Fitting a nanobody to NrdI

One leucine in a loop of NrdI offers a binder two things: a greasy side chain to lean on and a backbone available for hydrogen bonding. Our target is this flavoprotein from Lactobacillales, an assembly factor for class Ib ribonucleoside-diphosphate reductase, and our binder is a nanobody. Every structure here is modeled, and every outcome is a prediction drawn from those models rather than a measurement.

The target sequence: MNLLYISISGNVRSFAKRIQQLSESKHQENPSFPIIQGKEIHDNSSVVQETEPYVVVVPTYLEGGNGIDSGDQEILTESLGDYLDDQTDRTLCLGIIGSGNKNFAHQYCLTAKQYAKRFNLPFLADFELRGNAKEIETIYLMIADLWQETHKIN

The starting nanobody: EVQLVESGGGLVQPGGSLRLSCAASGFTGIYYTIAWFRQAPGKEREGVSGIRLDSGSTYYADSVKGRFTISSDNAKNTVYLQMNSLRPEDTAVYYCARYGLVPVESVFDFEPLYWGKGTLVTVSS

Numbering is sequential along each chain, with no antibody scheme. The leucine is target Leu124, and its backbone pairs with that of Leu101 in the nanobody's CDR3. Nearby, CDR1 rests on a target helix bearing Leu141, Met142 and Glu149. Each design is made from, and compared with, the parent sequence, meaning the best one so far.

Tyr114Phe seems to leave predicted affinity intact. This CDR3 tyrosine only grazes target Leu146, Glu149 and Thr150, and phenylalanine makes no lasting contact, so the hydroxyl appears to contribute little. The parent sequence stands.

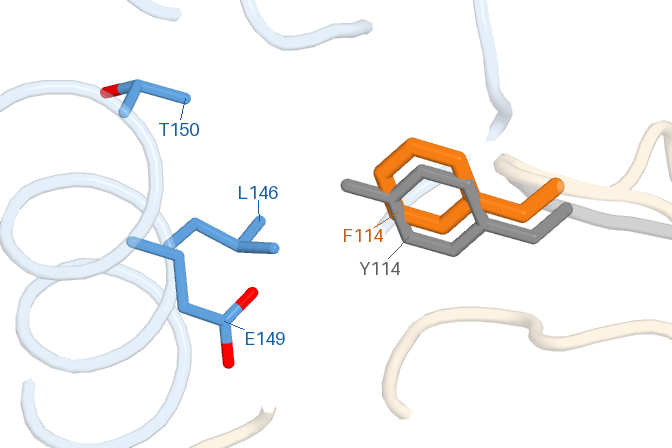
Tyr114Phe near target Leu146, Glu149 and Thr150, with the old side chain gray, the new one orange and target residues blue. Throughout, dashed lines are the polar contacts of just the one model drawn; the discussion ignores those that don't recur across predictions.

Under Ile30Lys + Leu53Val + Leu113His, predicted binding is worse, and the model cannot place the nanobody with confidence. Positions 30 in CDR1 and 53 in CDR2 have little or no contact to lose, whereas CDR3's Leu113 sits against target Pro122, Leu124 and Leu146. A polar histidine may suit that oily patch poorly, though it is not tested alone.

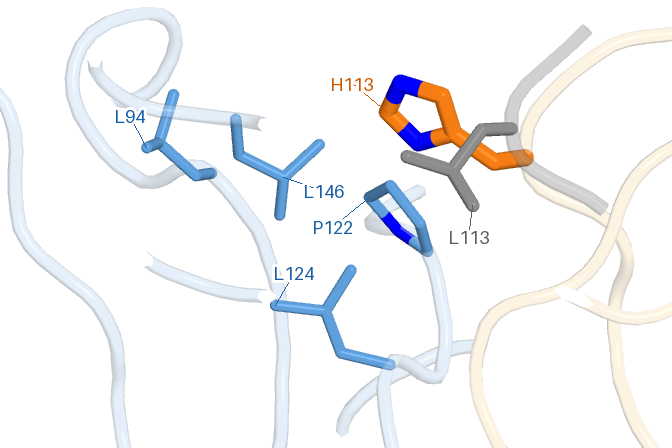
Leu113His with target Pro122, Leu124 and Leu146.

Leu101Val + Val102Phe + Glu111Asp, all in CDR3, is computed to be binding-neutral. Valine keeps the backbone bond and still meets target Thr138 and Met142, but lets go of Ile139. Phe102 adds Ala125 to the existing contact with target Phe123, while position 111 loses its faint touch. Gains and losses may cancel, and the parent sequence stays.

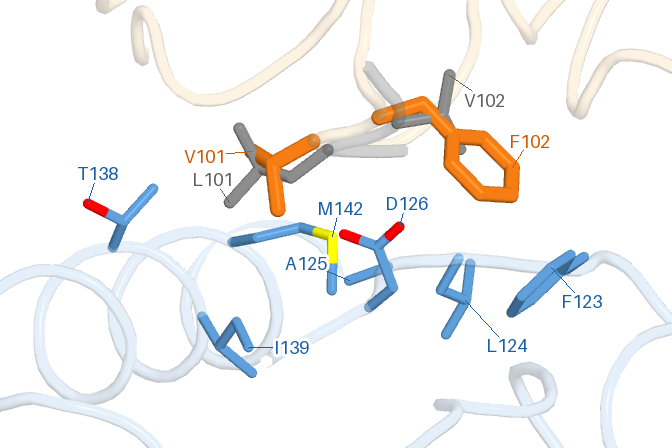
Leu101Val and Val102Phe with target Phe123, Leu124, Ala125, Thr138, Ile139 and Met142.

Phe27Leu + Tyr31Phe + Leu101Met appears to leave modeled affinity where it is. In CDR1, position 27 moves from target Glu149 to Asp145 and Leu146, and Phe31 adds Thr138 to its hold on Leu141 and Met142. Met101 keeps the backbone bond but trades Ile139 and Met142 for Ala125. New hydrogen bonds from binder Glu1 and Tyr32 may offset the lost salt bridge between binder Arg98 and target Glu149. Nothing is carried forward.

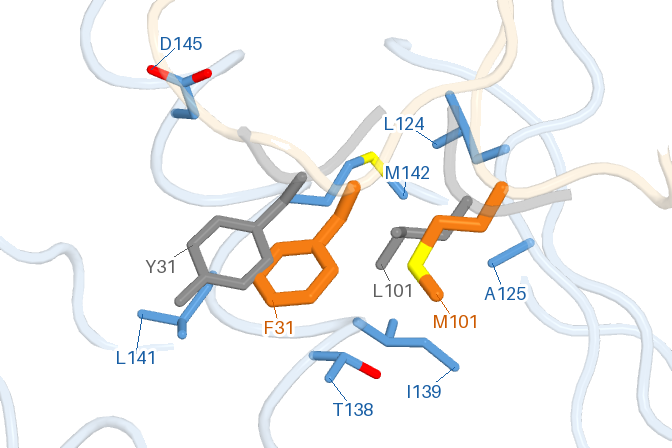
Leu101Met and Tyr31Phe with target Leu124, Ala125, Thr138, Leu141 and Met142.

Under Ile30Asn + Asp54Tyr + Leu101Tyr, expected binding is essentially unaffected. Asn30 makes no stable contact, and Tyr54 in CDR2 reaches target Lys134. Tyr101 retains the backbone bond and Thr138 but gives up Ile139 and Met142, perhaps compensated by a new salt bridge from binder Arg52 to target Asp126. The parent sequence is kept.

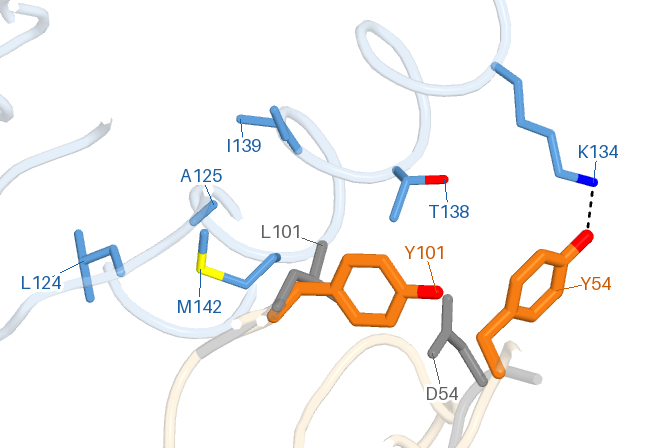
Leu101Tyr and Asp54Tyr with target Leu124, Lys134, Thr138 and Met142.

Gly100Ala is a large predicted gain for binding. Glycine at this CDR3 position merely brushes target Phe123 and Leu124, while alanine's methyl group nestles against Leu124 and Met142. It probably fills a small hydrophobic gap, and may also stiffen the loop beside the backbone bond. Binder Leu101 picks up target Ala125, and binder Leu113 leaves Leu124. This becomes the parent sequence.

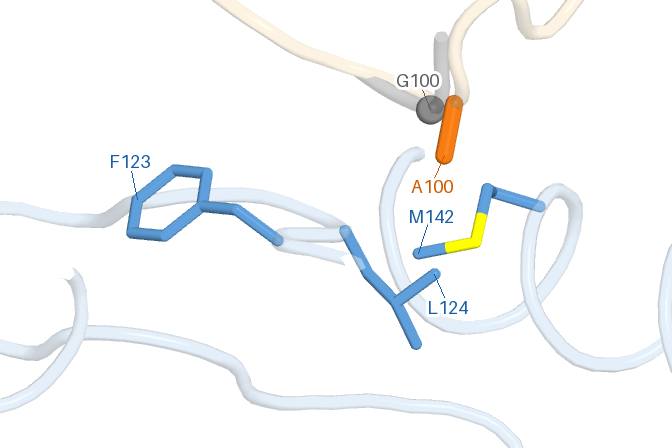
Gly100Ala with target Phe123, Leu124 and Met142.

Asp54Tyr, on its own, seems to diminish predicted affinity. The aspartate hardly reaches target Thr138, and the tyrosine lies against it. The contacts do not explain the loss, but added contact evidently need not help. Asp54 stays.

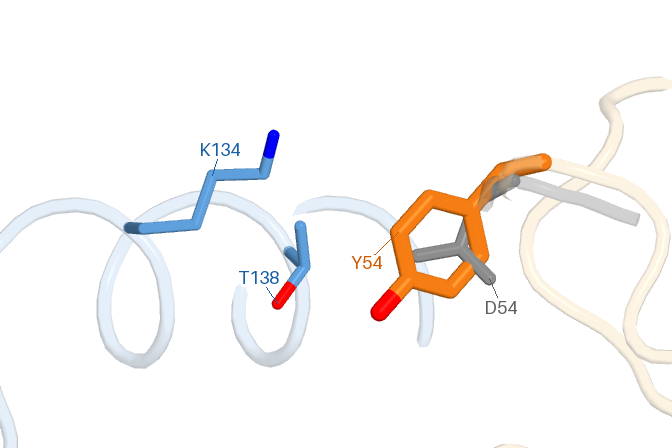
Asp54Tyr with target Lys134 and Thr138.

Under Ala100Gly + Val104Leu + Glu105Asp, modeled binding is worse. CDR3 positions 104 and 105 make no persistent target contact before or after, while the restored glycine only skims target Leu124 and Met142. The missing methyl is the likeliest cause, given its effect when added alone.

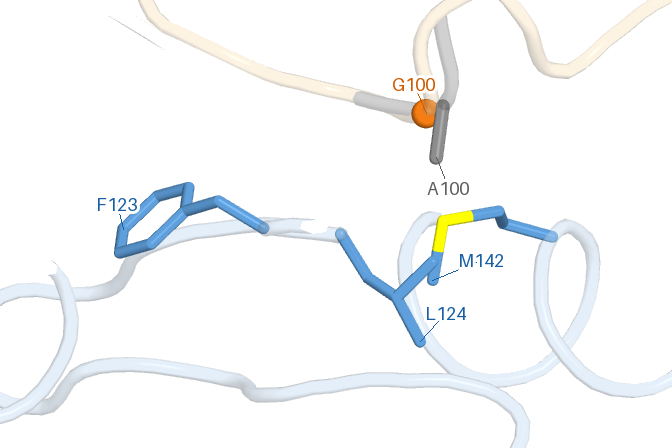
Ala100Gly with target Phe123, Leu124 and Met142.

Tyr31Trp + Leu101Asn + Pro103Arg is a large computed loss for binding, with no reliable docked position. In the parent sequence, Tyr31 and Leu101 both cover target Thr138 and Met142, and Pro103 just reaches Asp126. A bulkier ring, a polar amide on a greasy surface or a loosened CDR3 could each be responsible.

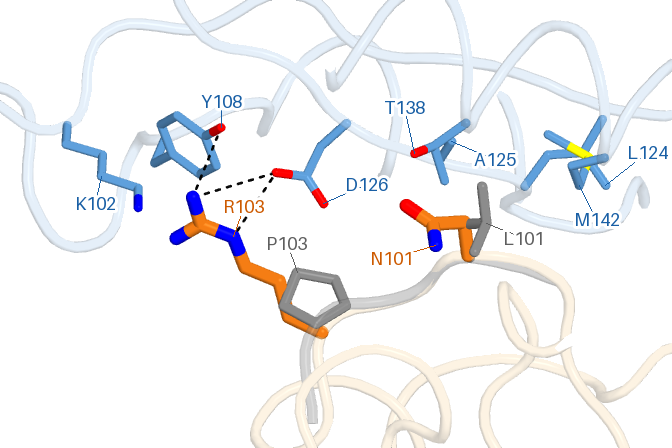
Leu101Asn and Pro103Arg with target Leu124, Asp126, Thr138 and Met142.

Phe27Met + Arg52Pro + Leu113Met seems to weaken predicted affinity. Met113 extends from target Pro122 to Leu124 and Leu146, but Met27 largely releases Glu149, and Pro52 loses arginine's light touch on Thr138. Proline might also distort CDR2, though the blame cannot be divided.

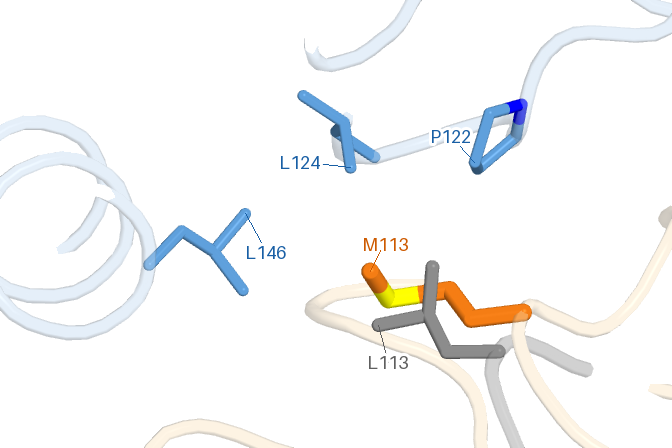
Leu113Met with target Pro122, Leu124 and Leu146.

Under Leu101Pro, predicted binding is far worse, and no trustworthy complex emerges. Leucine pairs with the backbone of target Leu124 and lies against Ala125, Thr138, Ile139 and Met142. Proline has no amide hydrogen to donate and restricts the backbone, so it plausibly disrupts both the pairing and the fit.

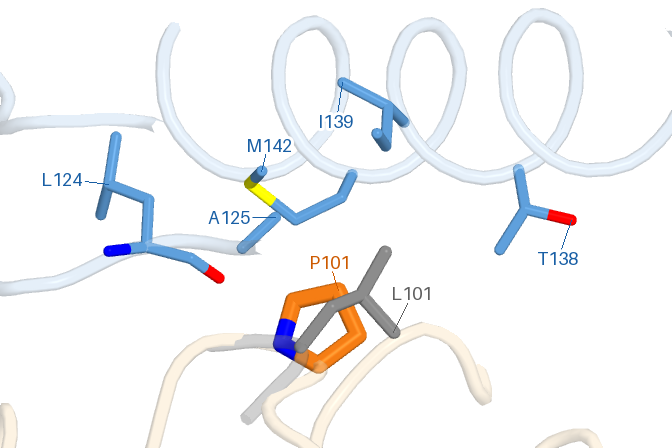
Leu101Pro laid onto the earlier design's pose, with target Leu124, Ala125, Thr138, Ile139 and Met142.

Asp54Arg + Leu101Asp + Tyr114Arg is a heavy predicted loss for binding, and the placement of the nanobody is uncertain. Positions 54 and 114 only graze the target in the parent sequence. The main suspect is therefore Asp101, since burying a charge beside target Ile139 and Met142 should be costly.

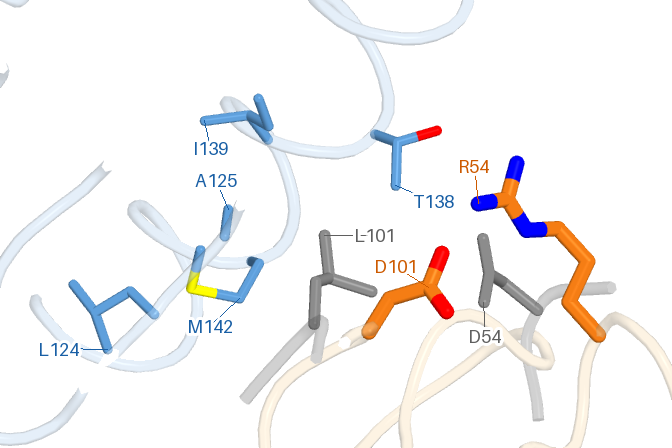
Leu101Asp and Asp54Arg with target Leu124, Thr138, Ile139 and Met142.

Leu101Phe appears to diminish modeled affinity sharply. The backbone bond survives, as do the contacts with target Ala125 and Thr138, but Ile139 and Met142 are lost. Tyrosine shed those same residues without an overall penalty, though alongside other substitutions and with Gly100. One possible reading is that the snugger interface around Ala100 leaves less freedom to accommodate a ring.

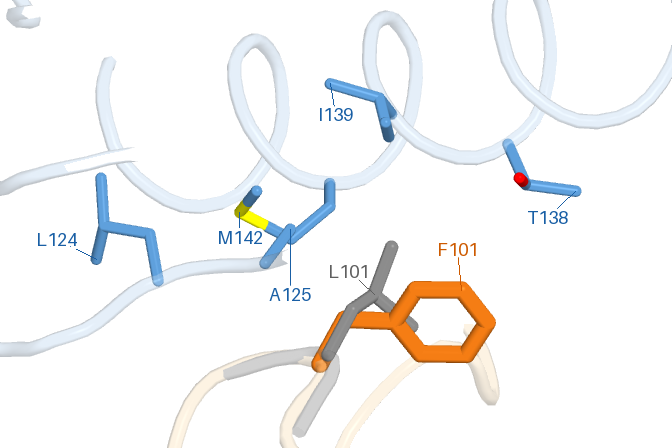
Leu101Phe with target Leu124, Ala125, Thr138, Ile139 and Met142.

Under Val102Pro + Glu105Asp + Glu111Lys, predicted binding is better. Lys111 lies against target Asn120 and hydrogen-bonds to its backbone, where glutamate had no steady partner. Pro102 touches target Phe123 more lightly than valine did, binder Pro103 now meets that ring, and Asp105 stays clear of the target. Leu101 even relinquishes Ala125, Thr138 and Ile139. The new bond and a stiffer CDR3 are both plausible causes, and all three substitutions enter the parent sequence.

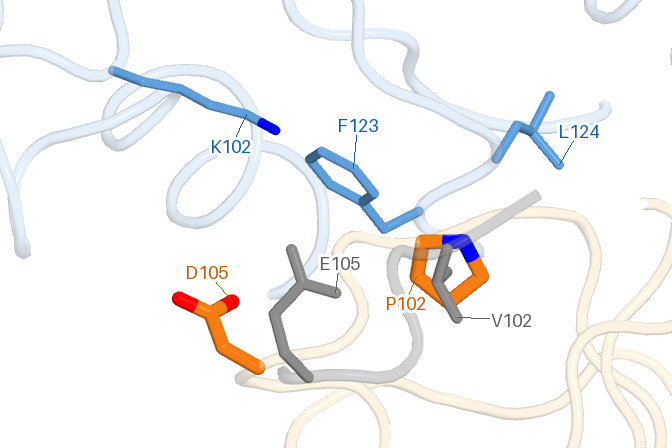
Val102Pro and Glu105Asp with target Lys102, Phe123 and Leu124.

Thr28Ser + Ser106Thr + Phe110Tyr is neutral for predicted binding. Position 28 in CDR1 still skims target Asp145, and position 106 in CDR3 loses its faint contact with Lys113. Tyr110 rests on target Lys113 and Phe123 just as phenylalanine does, suggesting either ring serves. The parent sequence holds.

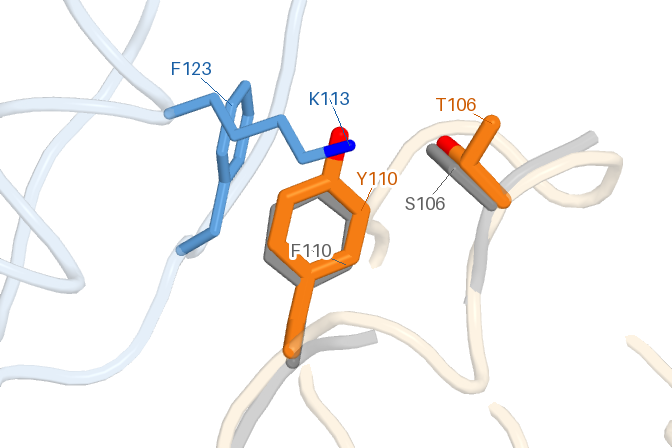
Phe110Tyr and Ser106Thr with target Lys113 and Phe123.

Val104Leu + Ser106Thr + Phe110Tyr seems to enhance predicted affinity. Tyr110 keeps the same partners, Thr106 grazes target Lys113, and Leu104 has no regular target contact. Compared with the previous design, this one adds Leu104 and retains Thr28, so either could matter, but the contacts offer no clear explanation. All three substitutions are kept.

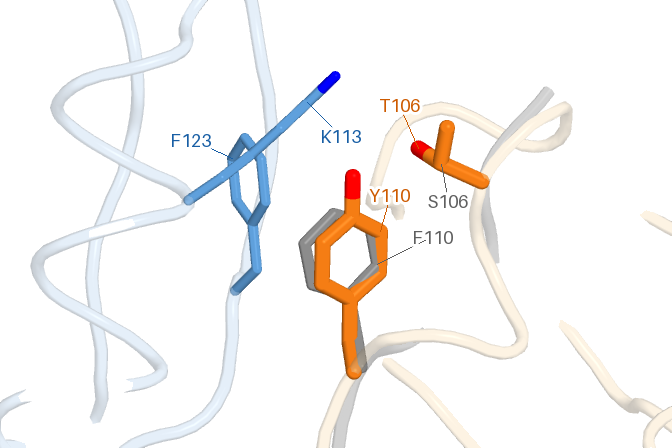
Phe110Tyr and Ser106Thr beside target Lys113 and Phe123.

That design is the best overall, with a confidently modeled interface and far better predicted binding than the start. It carries Gly100Ala + Val102Pro + Val104Leu + Glu105Asp + Ser106Thr + Phe110Tyr + Glu111Lys, all in CDR3.

The final nanobody: EVQLVESGGGLVQPGGSLRLSCAASGFTGIYYTIAWFRQAPGKEREGVSGIRLDSGSTYYADSVKGRFTISSDNAKNTVYLQMNSLRPEDTAVYYCARYALPPLDTVFDYKPLYWGKGTLVTVSS

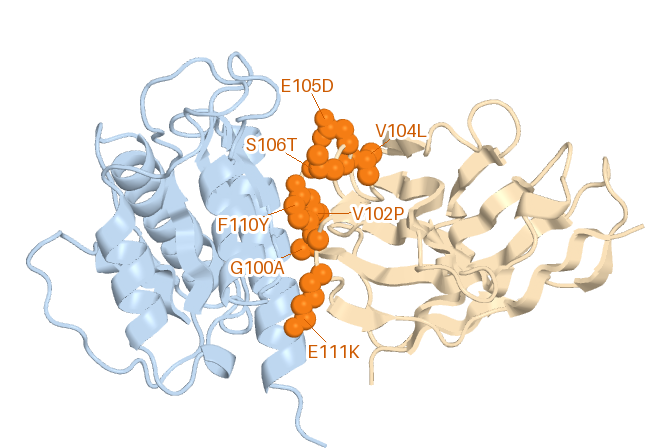
The final complex, with the target pale blue, the binder pale orange and side chains that differ from the start as orange spheres.

For this target, the predictions favor a close hydrophobic fit around its Leu124 and Met142. Binder position 100 does best with alanine's methyl, the clearest single gain. Position 101 wants a backbone able to pair with Leu124 and an aliphatic side chain, with leucine the safest choice.

Around that core, the favored design sets Pro102, Pro103 and an aromatic ring at 110 against target Phe123, Lys111 against Asn120, and Leu113 against Pro122. Along the target helix, it keeps a ring at 31 over Leu141 and Met142, Phe27 and the Arg98 salt bridge at Glu149, and a hydrogen bond from the Gly26 backbone to Lys152 just beyond.

The models argue against glycine at 100 and, with Ala100 in place, against proline or phenylalanine at 101 and tyrosine at 54. Asparagine or aspartate at 101 and histidine at 113 also look risky, although each is seen only alongside other substitutions.